An arginine flanked by two others on a helix marks the site where this nanobody meets its target, the extensin-like C-terminal domain-containing protein from Sphingomonadales. Beside these positive charges lie hydrophobic side chains and a short loop. All structures and effects here are computed, and none has been confirmed by experiment.

Target sequence: MGNAVDVAAFVLADGRKISVLGDWTGGTAEEREFLRTVHRSACRRFTTVLGPDYNSAHANHFHFDMGGKSFCR

Starting nanobody: QVQLVESGGGLVQAGGSLRLSCAASGRTDADDAFAWFRQAPGKEREFVAAVVGSRFTDYADSVKGRFTISRDNAKNTVFLQMNSLKPEDTAVYYCAAGFLVITFSDEGQYDYWGQGTQVTVSS

Backbone model:
Amino acid sequence: MGNAVDVAAFVLADGRKISVLGDWTGGTAEEREFLRTVHRSACRRFTTVLGPDYNSAHANHFHFDMGGKSFCR
Amino acid sequence: QVQLVESGGGLVQAGGSLRLSCAASGRTDADDAFAWFRQAPGKEREFVAAVVGSRFTDYADSVKGRFTISRDNAKNTVFLQMNSLKPEDTAVYYCAAGFLVITFSDEGQYDYWGQGTQVTVSS
Repeated sequence: MGNAVDVAAFVLADGRKISVLGDWTGGTAEEREFLRTVHRSACRRFTTVLGPDYNSAHANHFHFDMGGKSFCR
Repeated sequence: QVQLVESGGGLVQAGGSLRLSCAASGRTDADDAFAWFRQAPGKEREFVAAVVGSRFTDYADSVKGRFTISRDNAKNTVFLQMNSLKPEDTAVYYCAAGFLVITFSDEGQYDYWGQGTQVTVSS
């Protein structure tokens, strides 16, 4: 259980946020690409990665964990 | 295990330019976060800039428009181009790397650090 993390948003230096809920589809091109970069990087480091394209329960966050089957959605 | 080695520091006159390099080795990923931090004498270490993946960047307000962070994916090297340098930019500059950085200015979220390179800007 200590190997699981849910991330709803990322925080820039000036305090602005890049949120999964708002910016996965509604963000600028750079914000959308950033979120895809994080998801892709997570799939190379975590066993299980779930994001907004997996299902509606993950529309507002990424889920990363080191348990279970290898799974990157 | 990631090792980071900075280079390119030195003495420069105000208004001048320097380019810092950070060579990364070990188990790095093209999509990792890399950042520069700096520490001036008597001050706390502060965030300068970050790059995530190939092109997403974030900058401290004090350096926006003057500094540019970039990376060379083929050489696993991160750069900091510093233009219009001011005496206030005098500091030791550190390269840092993290694979999951949520708050870019939080030094505690970066897992690996270089030894630093000195930049001195004379007035």

Numbering is sequential along each chain. In the starting model, CDR1 aspartates face the target's R40, R44 and R45, CDR2 covers its L12, I18 and F34, and CDR3 reaches its F10, F46 and F64. Each step mutates the nanobody and is compared with the parent sequence, the best design so far. Paired mutations share their outcome, so explanations are inferences.

Y59→F/F99→I is predicted to strengthen binding. In CDR3, F99 lay against the target's R45 and F46, whereas the smaller I99 rests on R44 and gains a backbone hydrogen bond to S41, perhaps fitting the helix better. Position 59 in CDR2 still only grazes the target. Both mutations enter the parent sequence.

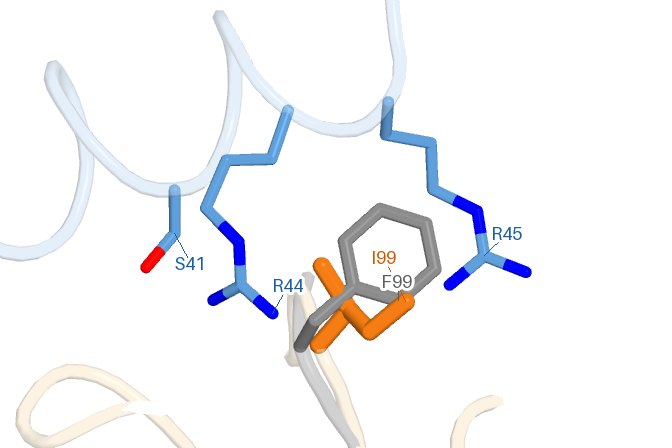
F99→I near the target's S41, R44 and R45, with the old side chain gray, the new one orange and target residues blue. Here and below, any dashes link polar atoms that lie close in one sampled model; some don't hold up in repeat predictions, and the text doesn't count them.

With D31→V/L100→K, predicted binding is much weaker, and no reliable pose emerges. D31 in CDR1 formed a salt bridge with the target's R40, which valine cannot do. L100 in CDR3 nestled against the target's A42, F46 and F64, a hydrophobic patch likely to be inhospitable to charged lysine.

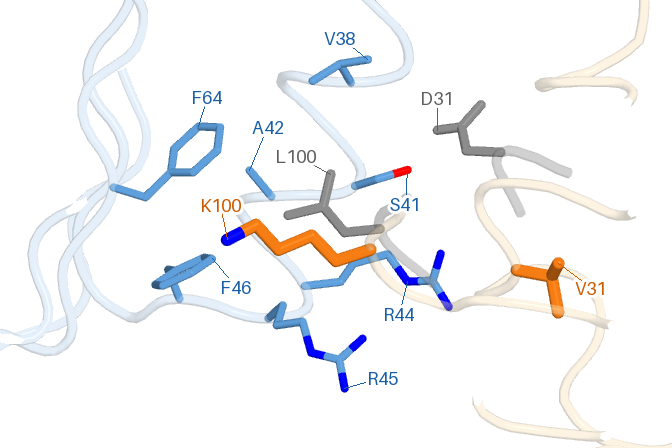
L100→K and D31→V on the parent pose, with the target's V38, S41, A42, R44, R45, F46 and F64.

R55→T/I99→G is expected to hurt. Threonine gives up the CDR2 salt bridge to the target's E33. Glycine has no side chain to lay against the target's R44, and the backbone bond to S41 disappears too.

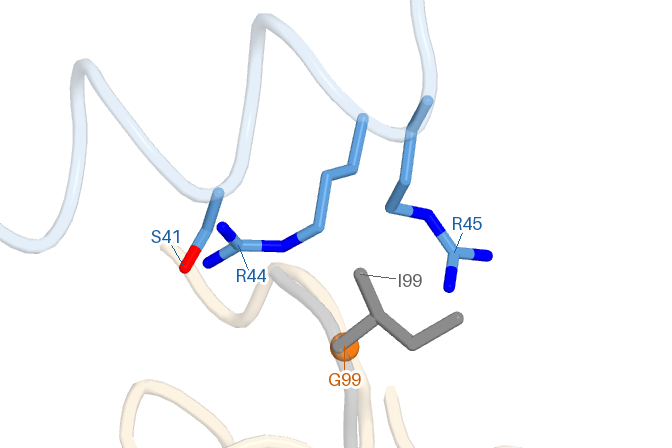
I99→G beside the target's S41, R44 and R45.

D31→Y/V52→F is predicted to be very damaging. Tyrosine loses the aspartate's bonds to the target's R40 and S41. In CDR2, F52 extends the valine's contact with the target's F34 to T37 and V38, but the nanobody's D29 lets go of R44. Added hydrophobic contact apparently does not repay the lost polar pairs.

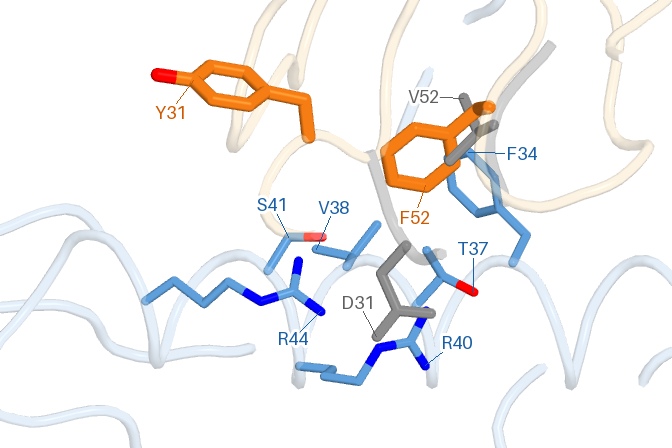
V52→F and D31→Y with the target's F34, T37, V38, R40, S41 and R44.

F56→N/L100→P is predicted to weaken binding sharply, leaving the pose uncertain. The F56 ring in CDR2 covered the target's L12, I18 and F34, a poor setting for polar asparagine. Proline removes the leucine from its hydrophobic patch and may also distort CDR3.

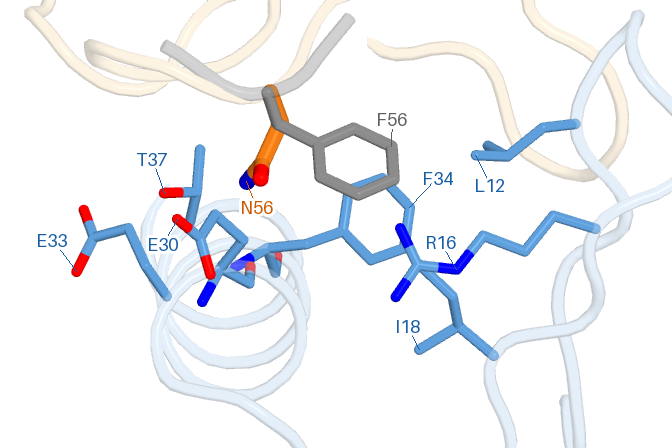
F56→N amid target residues including L12, I18 and F34.

Predicted binding is weaker for D29→Y/G53→Q. Tyrosine in CDR1 still leans on the target's R44 but cannot form the salt bridge. Glutamine in CDR2 presses on the target's T37, which glycine only brushed, while the nanobody's R55 loses its pairing with E33.

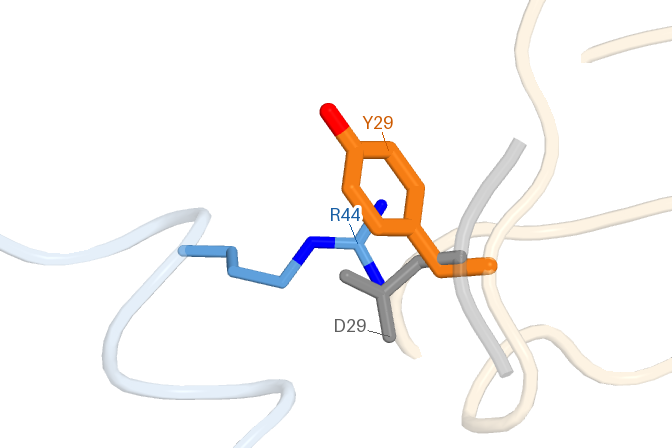
D29→Y next to the target's R44.

D31→N/F59→S is expected to hurt considerably. Asparagine resembles aspartate without the charge, and it loses the bridge to the target's R40, while the nanobody's D29 also parts from R44. Position 59 remains marginal, so the missing charge is the likelier cause.

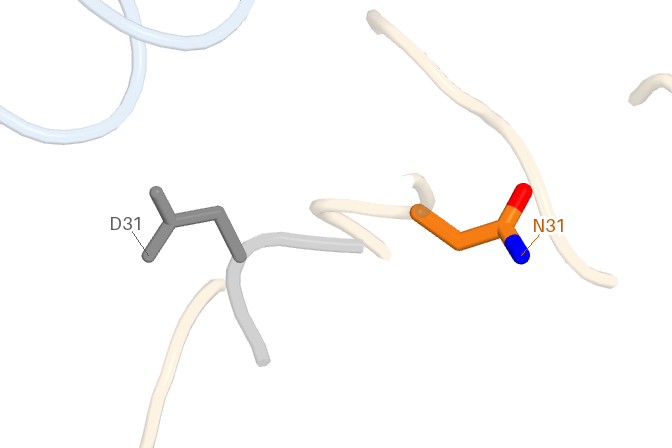
D31→N, with no target residue close enough to be drawn.

For D58→E/L100→S, predicted binding is far weaker, and the nanobody has no dependable placement. D58 in CDR2 hydrogen-bonded to the backbone of the target's A13 and D14, a geometry that the longer glutamate may miss. Serine is probably too small and polar to replace L100.

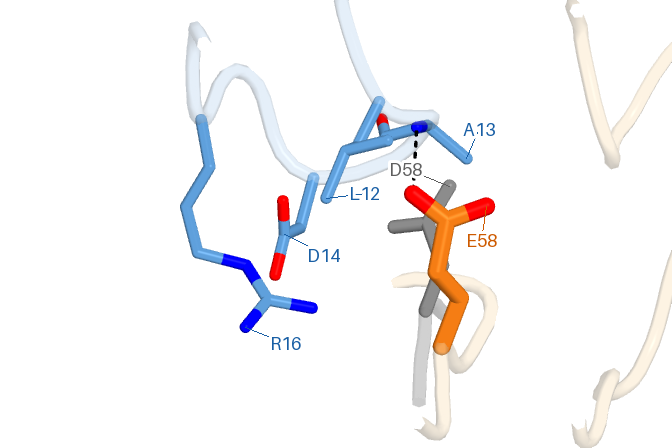
D58→E by the target's L12, A13, D14 and R16.

F59→Y/I102→L is predicted to be advantageous. The restored tyrosine skims the target just as phenylalanine did. In CDR3, I102 touched the target's V7 and F10, while L102 lies against F10 and F64, suggesting that leucine's more distant branch suits these rings. This pair is carried forward.

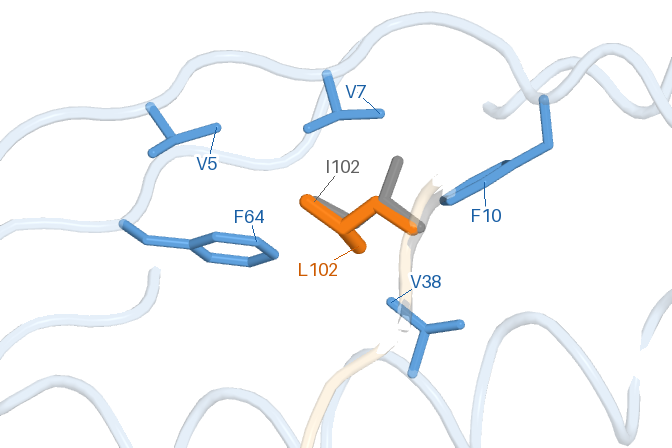
I102→L among the target's V5, V7, F10, V38 and F64.

D58→F/I99→K is predicted to be severely damaging, and the model cannot settle on a pose. Phenylalanine cannot accept hydrogen bonds from the target's loop as aspartate did. Lysine brings positive charge to where isoleucine rested on the target's R44 and R45, inviting repulsion.

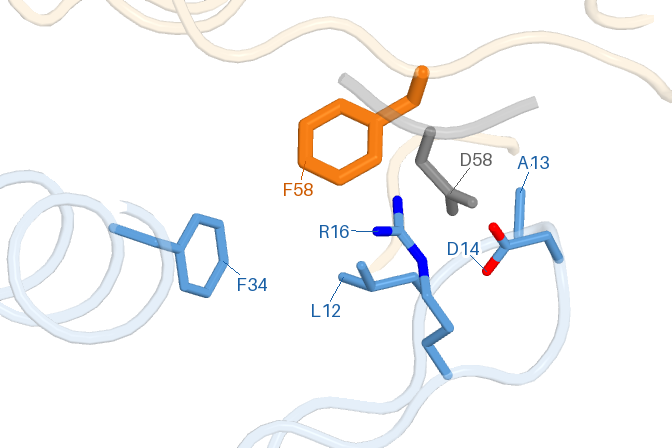
D58→F with the target's L12, A13, D14, R16 and F34.

D29→F/T57→Q is predicted to weaken binding. Phenylalanine abandons the target's R44, and the nanobody's R27 now sits near that like charge. Position 57 in CDR2 keeps its backbone bond to the target's R16, which points toward the lost aspartate as the problem.

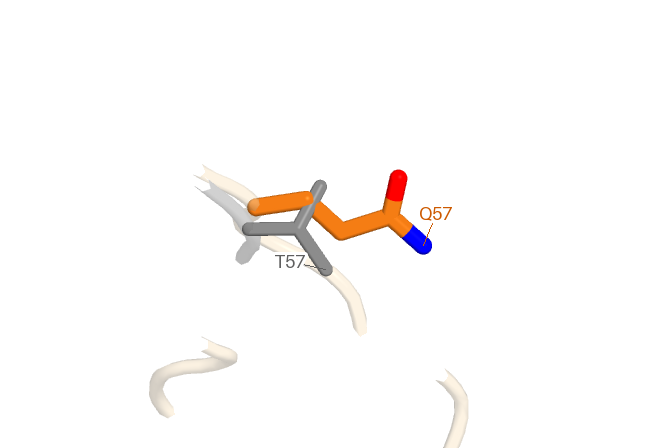
T57→Q, with no target residue within drawing range.

D58→S/L102→V is expected to hurt greatly. Serine loses the aspartate's hydrogen bonds to the target's A13 and D14. Valine retains contact with the target's F10 but no longer reaches F64. Both side chains seem too short for their tasks.

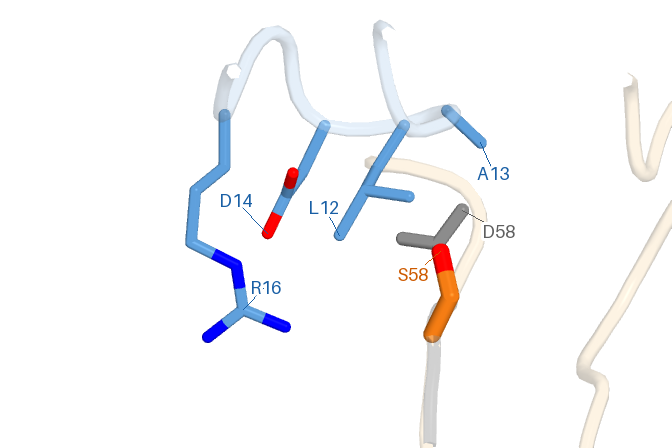
D58→S alongside the target's L12, A13, D14 and R16.

R55→S/Y59→L is predicted to be tolerated, with essentially no change, so the parent sequence stays. Serine drops the bridge to the target's E33, and leucine is as peripheral as tyrosine. That bridge thus looks dispensable, hinting that glycine at 99 was the costlier half of R55→T/I99→G.

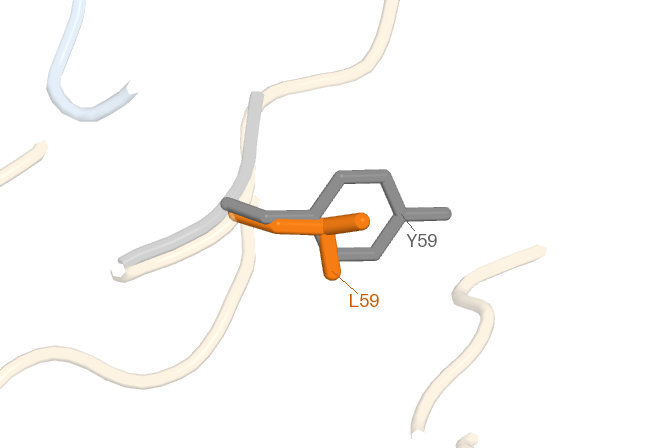
Y59→L, with no target residue near enough to show.

Predicted binding is much weaker with D29→M/F56→V. Methionine makes no lasting contact in place of the bridge to the target's R44. Valine still meets the target's I18, E30 and F34 but falls short of L12, so being hydrophobic may not be enough at position 56.

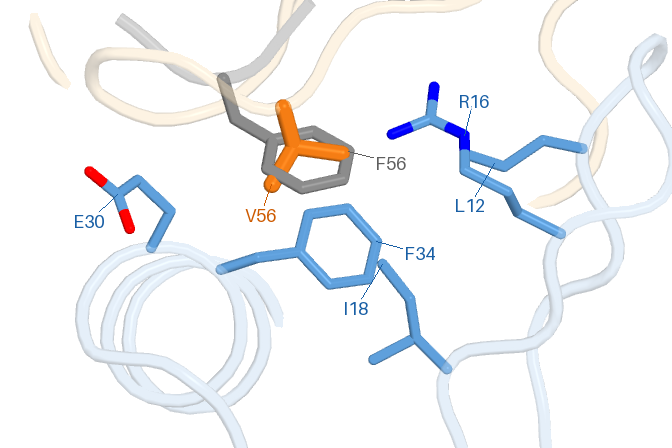
F56→V with the target's L12, R16, I18, E30 and F34.

Y59→R/F104→H is expected to help. Where tyrosine made only glancing contact, R59 forms a hydrogen bond between its backbone and that of the target's D14. In CDR3, histidine largely gives up the phenylalanine's packing on the target's L12 and F34, so the contacts explain the gain only partly. Both mutations join the parent sequence.

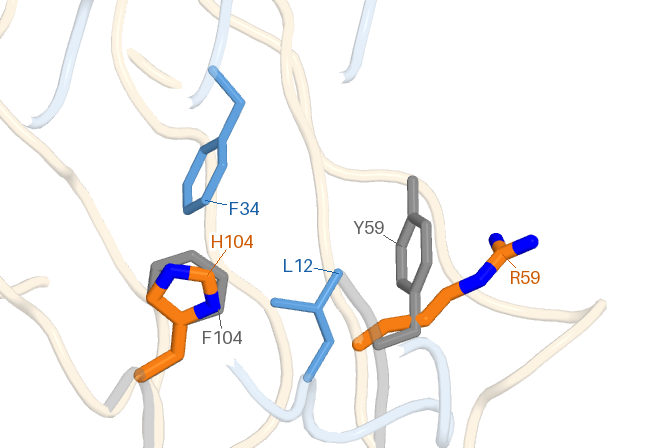
F104→H and Y59→R, shown with the target's L12 and F34.

D31→G/T57→I is predicted to be damaging. Glycine forfeits the bonds to the target's R40 and S41, and the nanobody's L100 slips off F64. Isoleucine preserves the backbone bond to the target's R16, so suspicion again falls on removing an aspartate.

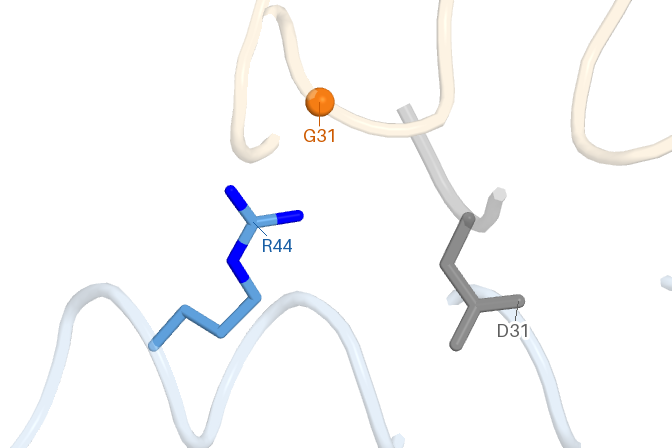
D31→G near the target's R44.

The best design overall carries Y59→R/F99→I/I102→L/F104→H. Its predicted binding is far stronger than that of the starting nanobody, and its interface is modelled with confidence.

Final nanobody: QVQLVESGGGLVQAGGSLRLSCAASGRTDADDAFAWFRQAPGKEREFVAAVVGSRFTDRADSVKGRFTISRDNAKNTVFLQMNSLKPEDTAVYYCAAGILVLTHSDEGQYDYWGQGTQVTVSS

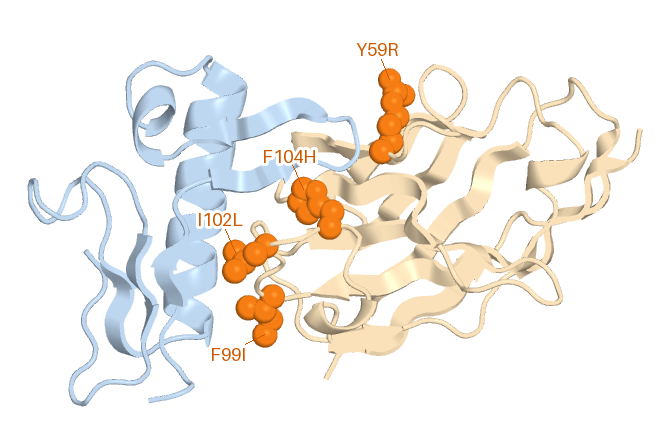
The final complex, with the target pale blue, the nanobody pale orange and side chains that differ from the start as orange spheres.

For this target, the predictions favor acidic side chains against the arginine-rich helix: the nanobody's D29 and D32 pair with R44, D31 with R40, and D111 with R45. They favor aliphatic side chains in CDR3, with I99 along the helix and L100 and L102 against the target's phenylalanines. In CDR2, they favor an aromatic ring at 56 over the target's L12, I18 and F34, and aspartate at 58 to engage the loop backbone. Position 55 appears more forgiving, as does 59, where arginine accompanied a gain together with histidine at 104.

Although every mutation was tested with a partner, the predictions argue against removing the charge at 29 or 31, replacing D58 even with glutamate, shrinking the side chains at 56, 100 or 102, and placing lysine at 99 or 100.